Q: The target is the flagellar biosynthesis protein FliT from Cupriavidus: MLPQKKKIITCYEELLRLSSLMCEAARAGNWDTLCALQNGYVTQVSTLKSIDDVALLSAEERRYRYRMLETILSQDAAIRNLVTPKMQELGYLLNSSRRRQELHHTYGSPA

The starting antibody Fv, numbered sequentially along each chain, is: VH: QVQLVQSGAEVKKPGSSVKVSCKASGGTSILTFIHWVRQAPGQGLEWIGRINPYNGYANYNQKFKGRATITADKSTSTAYMELSSLRSEDTAVYYCARDGGGEYSALKYWGQGTLVTVSS VL: QIQLTQSPSSLSASVGDRVTITCSASSSVDEVYWYQQKPGKAPKAWIYYTDKLESGVPSRFSGSGSGTDYTLTISSLQPEDFATYYCQQYSIFLSTFGGGTKVEIK

Modelled complex:
Amino acid sequence: MLPQKKKIITCYEELLRLSSLMCEAARAGNWDTLCALQNGYVTQVSTLKSIDDVALLSAEERRYRYRMLETILSQDAAIRNLVTPKMQELGYLLNSSRRRQELHHTYGSPA
Amino acid sequence: QVQLVQSGAEVKKPGSSVKVSCKASGGTSILTFIHWVRQAPGQGLEWIGRINPYNGYANYNQKFKGRATITADKSTSTAYMELSSLRSEDTAVYYCARDGGGEYSALKYWGQGTLVTVSS
Amino acid sequence: QIQLTQSPSSLSASVGDRVTITCSASSSVDEVYWYQQKPGKAPKAWIYYTDKLESGVPSRFSGSGSGTDYTLTISSLQPEDFATYYCQQYSIFLSTFGGGTKVEIK
């Protein structure tokens, strides 16, 4: 039977792997890859929430967990910083297109 | 199918350093650690350390702290082990090995080994 | 750091014999792993999580134990079982190997 503490550490290690690959995908603008990785990431977070128990870990295992968590959170922030401007840019372009359509509707009386 | 391919045999003088490489290919492993294990002629297995390639976090057998440095390059899927201040008792076959992560924590995948000979 | 002591360091037995190899830890561990190594080859994962056989391992092999005391048993020794067997404790953070047990066929 796999010890619960090993399952916990494995979840953190998989989250670290996924967040690292997501960060690379976001920097490359590879949206298909980012979305596929995010699905796996959400699954691992769900699993971790159901089994996480820091009391089961030794002091050294807690330090290892903490170092992984720091990196995961840093990469999550980096991913958000790369994605948010792109989403805002797309929103701006859509709003600009709608405004042009509204202006055309307003001033398009000669046609 | 995971494969681990190591760099070739080396002959070194005492006091020098050696850097052994281990290139990983294949597999869709969810979790991967690269371990380094050595075996002196006629002797048992001795764990040197491991690295998580995604954050560069390495852990070492206390015996080798200060002399061993384990690194990884994700872009080339290659891990490295450098051992400094070589002595004749460092003569051994050096293996890289990969744990299975997930449901398997055993060192399931092993490289072919790299013979390092330290002689004057 | 946890030390593993294997016993015996070597043994000779006849085909068909029951062979038991022990692995004792300096402090309690959650599980051990066993490896088979033949001369000139890299070790092979053999038993994981104390008692689970890797794929392709014959059913004559079994593992057991808990706490500090673990065993590998071969119920009916075969000529192809000539090898050295290593136990390992493996935490995510640190690992240790036992000294090995060489099994020779008479």

A: Every structure and every effect on binding here is computed, not measured.

Q: Is light-chain K52→F likely to hurt the interaction with the target?

A: No, predicted binding stays about the same. This CDR-L2 lysine only grazes target M1, and phenylalanine finds no lasting contact. Elsewhere, heavy-chain Y104 now rests against target L2 and light-chain Y49 hydrogen-bonds to the backbone of target M1, without a net benefit. The starting design remains the baseline.

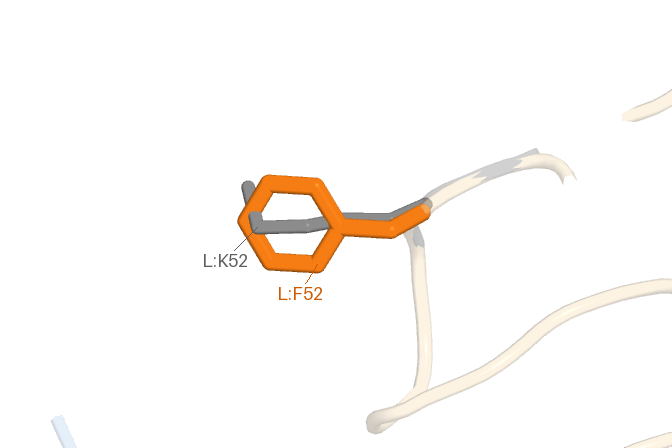
Light-chain K52→F, with the old binder laid onto the new pose, the old side chain gray and the new one orange; target residues, blue in close-ups, are too distant to appear. These views use one predicted model apiece and draw its polar contacts as dashes; only those that persist from model to model count as bonds in the text.

Q: Is the effect of heavy-chain L31→F on affinity positive, negative, or null?

A: Strongly negative, by prediction. The CDR-H1 leucine has no stable contact with the target, and the phenylalanine variant cannot be placed on the target with confidence. A bulkier ring might disturb the loop, but there are no reliable contacts to explain the drop. Leucine stays.

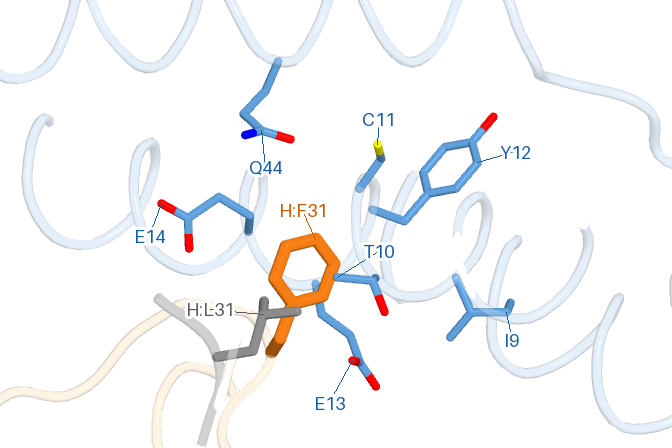
Heavy-chain L31→F, with the variant laid onto the earlier design's pose, beside target I9 through E14 and Q44.

Q: True or false: the heavy-chain S29→R variant would outperform the baseline in binding the target.

A: False, the two are predicted to tie. Serine at this CDR-H1 position does not engage the target, whereas arginine reaches target E24 and forms a salt bridge. Meanwhile, light-chain Y49 loses its packing against target L2. The changes may cancel, or the ion pair may be worth little in competition with water. The substitution is not kept.

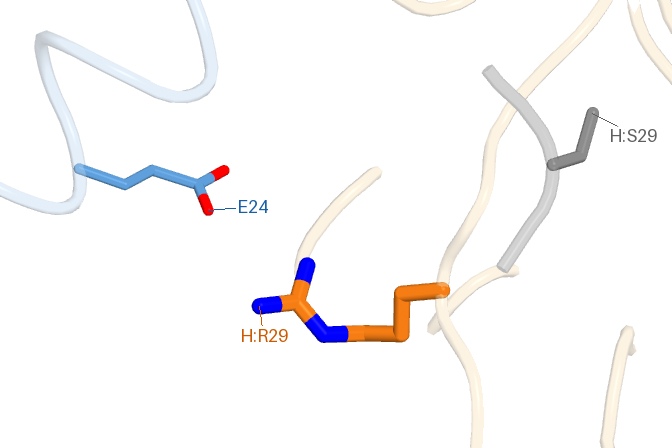
Heavy-chain S29→R and target E24, with the old binder laid onto the new pose.

Q: Is heavy-chain Y54→F likely to weaken binding?

A: No, modelled binding is about level. In CDR-H2, either ring lies against target L16, R17 and S20. Phenylalanine lacks only the hydroxyl, which suggests that the ring does the work on this stretch of helix in the current baseline. Tyrosine stays.

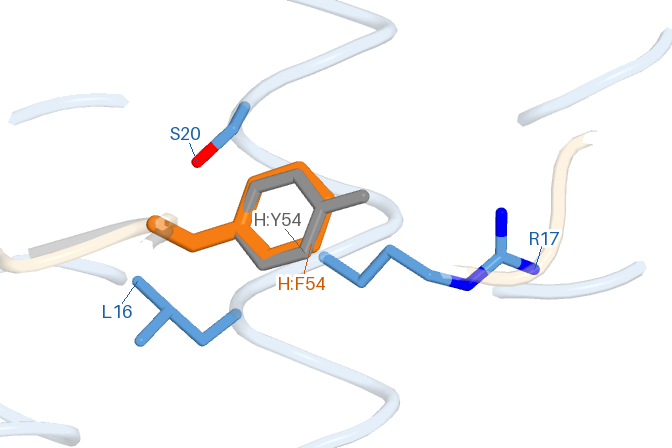
Heavy-chain Y54→F beside target L16, R17 and S20.

Q: Does heavy-chain T32→Y have a positive, negative, or null effect on affinity?

A: Positive, in the prediction. Threonine in CDR-H1 makes no persistent contact, while tyrosine packs against target R17. An aromatic ring offers a broad surface to arginine's long side chain and flat charged tip, so the added reach plausibly explains the gain. This variant becomes the baseline.

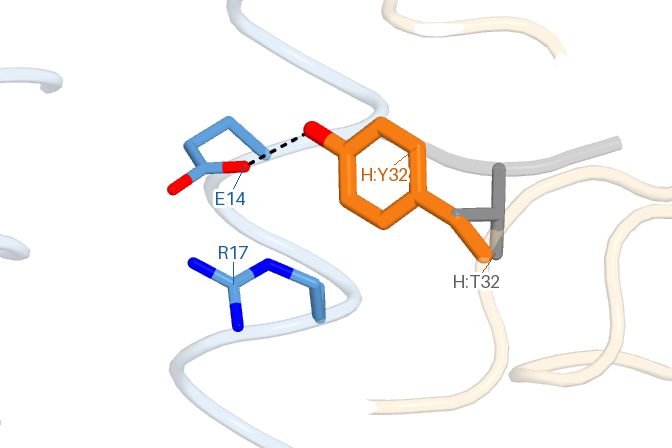
Heavy-chain T32→Y beside target E14 and R17.

Q: True or false: heavy-chain R50→F would bind better than this baseline.

A: False, it is expected to bind worse. In this baseline, the CDR-H2 arginine forms a salt bridge with target E13 and a hydrogen bond to target Y64. Phenylalanine can make neither and gains nothing in their place. Light-chain I92 also loses contact with target K5, and these losses together may account for the decline. Arginine is retained.

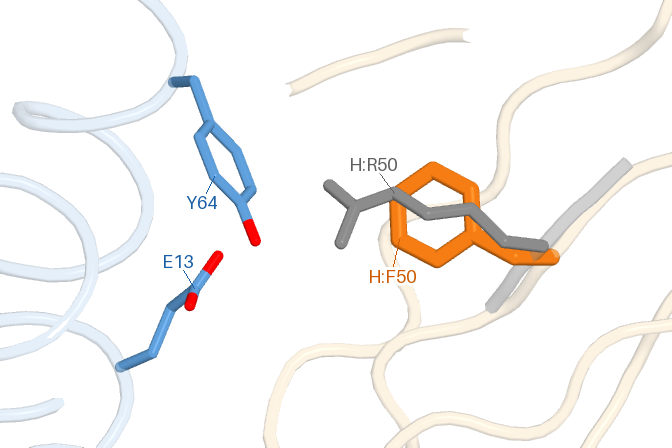
Heavy-chain R50→F beside target E13 and Y64.

Q: Would heavy-chain G101→T hurt the interaction?

A: No, the computed interaction is essentially unchanged. Neither glycine nor threonine at this CDR-H3 position holds a contact with the target. The salt bridge from heavy-chain R50 to target E13 disappears at no evident cost, so that bridge alone probably does not explain the arginine's value. The baseline keeps glycine.

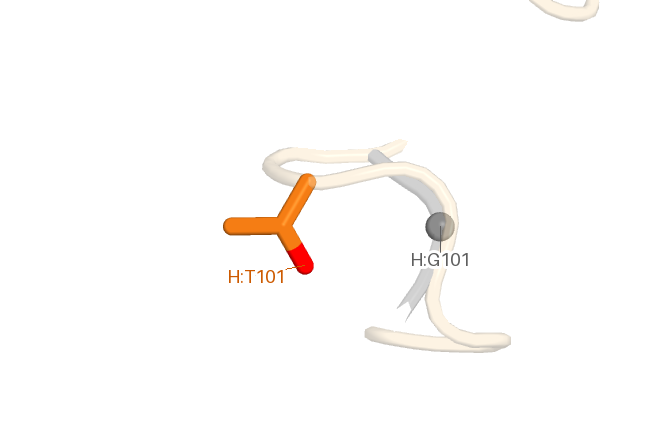
Heavy-chain G101→T, with the old binder laid onto the new pose and no target residue near enough to draw.

Q: Is light-chain Y49→W positive, negative, or null for affinity?

A: Null, as modelled. Both aromatic residues in CDR-L2 sit against target L2, so the larger ring finds no additional partner. Heavy-chain R50 loses its bridge to target E13, and light-chain I92 its contact with target K5, without a clear penalty. Tyrosine remains.

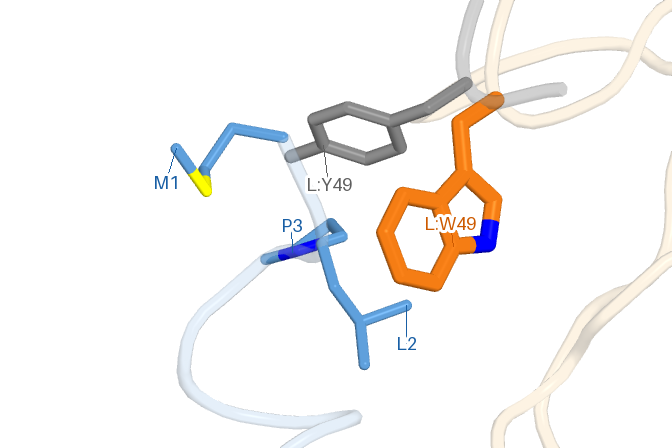
Light-chain Y49→W beside target M1, L2 and P3.

Q: True or false: light-chain Y90→H would outperform the baseline.

A: True, it is predicted to bind better. Both residues at this CDR-L3 position make a backbone hydrogen bond to target K6, so the contacts do not explain the gain. The smaller histidine might fit the loop better, though that is conjecture. It joins heavy-chain Y32 in the baseline.

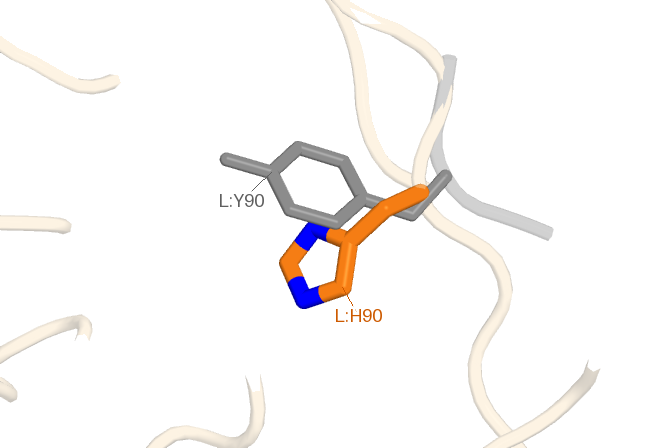
Light-chain Y90→H, with no target residue near enough to draw.

Q: Is heavy-chain Y54→E likely to hurt binding?

A: Yes, predicted binding weakens. Tyrosine covers target L16, R17 and S20. Glutamate still touches L16 and hydrogen-bonds to S20, but gives up R17, forming no salt bridge despite the opposite charge. New contacts from heavy-chain E103 to target L2 and T10 do not compensate. Since phenylalanine is tolerated here, losing the ring is the likely cause, and tyrosine stays.

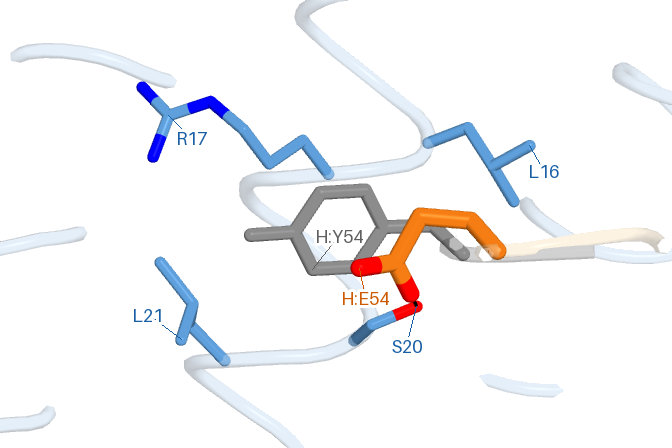
Heavy-chain Y54→E beside target L16, R17, S20 and L21.

Q: Is the effect of heavy-chain Y32→D positive, negative, or null?

A: Negative for computed affinity. In this baseline, tyrosine both packs against target R17 and hydrogen-bonds to it, while the short aspartate hardly reaches it. Taken with threonine's lack of contact, this suggests that reach and surface matter more here than a complementary charge. Tyrosine is kept.

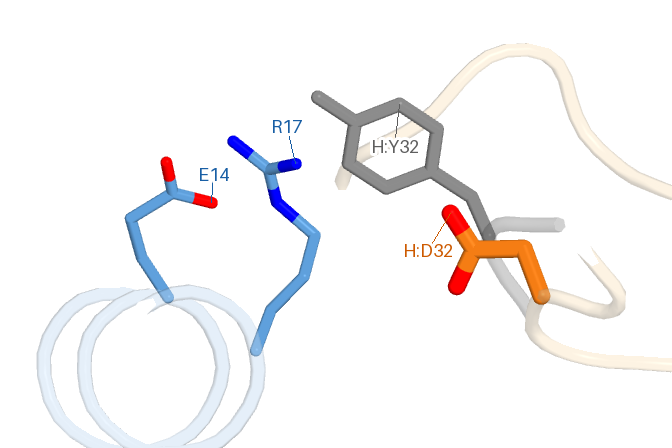
Heavy-chain Y32→D beside target E14 and R17.

Q: True or false: heavy-chain E103→D would beat the baseline.

A: False, the prediction is a tie. The CDR-H3 glutamate only brushes target T10, and aspartate brushes target L2 and T10. Light-chain Y49 also picks up packing against target L2. Shortening an acid so lightly engaged seems to matter little, and the baseline is unchanged.

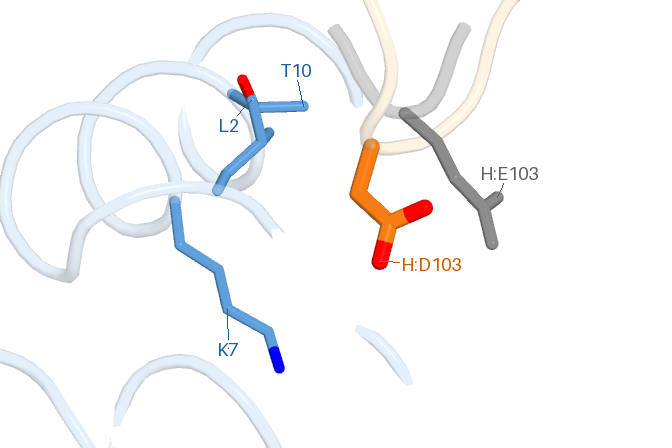
Heavy-chain E103→D beside target L2, K7 and T10.

Q: Would light-chain F93→V weaken the interaction?

A: No, it is expected to stay about the same. In CDR-L3, valine meets target E60, E61 and Y64, as phenylalanine does. Heavy-chain N55 gains contact with target T71 and heavy-chain K74 forms a salt bridge with target E24, while light-chain H90 loses its backbone hydrogen bond to target K6. These shifts could mask a cost of the smaller side chain. Phenylalanine remains.

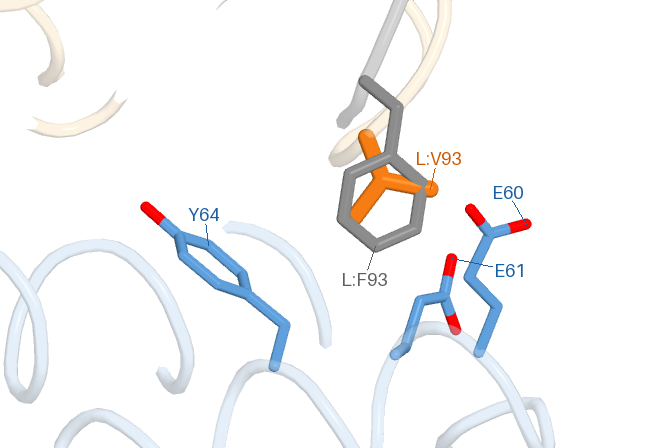
Light-chain F93→V beside target E60, E61 and Y64.

Q: Is heavy-chain N52→W positive, negative, or null for affinity?

A: Positive, according to the prediction. In this baseline, the CDR-H2 asparagine only skims target E13, L16 and Y64. Tryptophan packs against target E13, L16 and M68, and its large ring plausibly helps by covering the nonpolar leucine and methionine.

Nearby contacts rearrange and may contribute. Heavy-chain L31 gains a backbone hydrogen bond to target R17 and packs against R17 and S20. Heavy-chain F33 releases target E13, and heavy-chain Y54 releases target L16 and R17. This variant becomes the baseline.

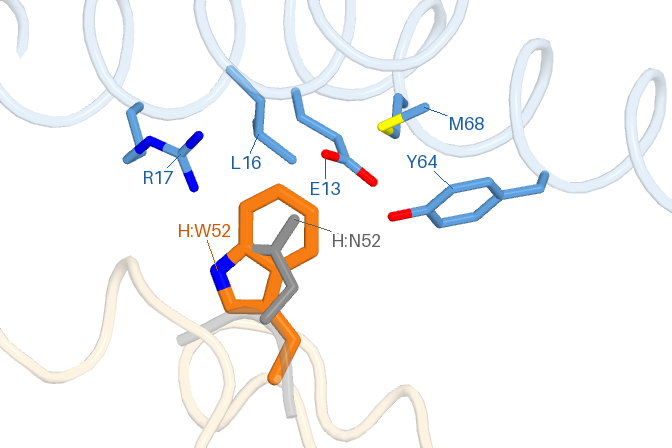
Heavy-chain N52→W beside target E13, L16, R17, Y64 and M68.

Q: True or false: light-chain F93→M would outperform this baseline.

A: False, it is predicted to underperform. Methionine touches the same target residues as phenylalanine, E60, E61 and Y64. However, heavy-chain W52 loses contact with target M68, and heavy-chain Y54 loses its hydrogen bond to target S20. Valine is tolerated in an earlier baseline, so these indirect losses may explain more than the missing ring does. Phenylalanine stays.

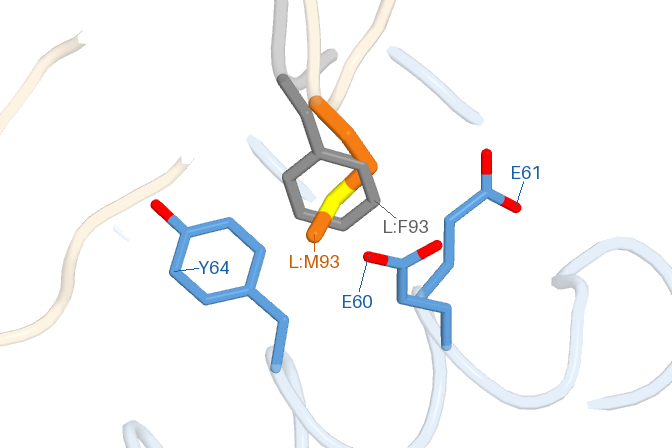
Light-chain F93→M beside target E60, E61 and Y64.

Q: Which design ranks best overall?

A: The one carrying heavy-chain T32→Y, heavy-chain N52→W and light-chain Y90→H, which is predicted to bind far better than the start and has a confidently modelled interface. Its sequence is: VH: QVQLVQSGAEVKKPGSSVKVSCKASGGTSILYFIHWVRQAPGQGLEWIGRIWPYNGYANYNQKFKGRATITADKSTSTAYMELSSLRSEDTAVYYCARDGGGEYSALKYWGQGTLVTVSS VL: QIQLTQSPSSLSASVGDRVTITCSASSSVDEVYWYQQKPGKAPKAWIYYTDKLESGVPSRFSGSGSGTDYTLTISSLQPEDFATYYCQQHSIFLSTFGGGTKVEIK

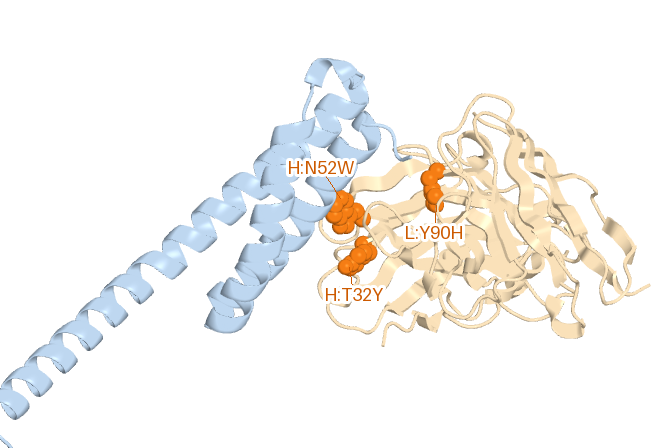
The whole final complex, with the target pale blue, the binder pale orange and the side chains that differ from the start as orange spheres.

Q: What does this target want from a binder?

A: The predictions favor aromatic side chains against its helices: heavy-chain Y32 on target R17, and heavy-chain W52 across target E13, L16 and M68. Heavy-chain Y54 ends up hydrogen-bonded to target S20 and Q75, so its hydroxyl may matter more alongside W52. Heavy-chain L31 covers target R17, S20 and L21, and heavy-chain Y57 meets target Y64 and R67.

Target K6 takes salt bridges from the acidic light-chain D30 and E31, plus a backbone hydrogen bond from light-chain position 90, where histidine is favored over tyrosine. The aromatic light-chain Y49 holds target M1 and L2. The nonpolar light-chain I92 covers target K5, K6, I9 and E61, and light-chain F93 covers target E60, E61 and Y64.

The predictions argue against acids in place of the rings at heavy-chain 32 and 54, methionine at light-chain 93, and phenylalanine at heavy-chain 50 or, above all, heavy-chain 31.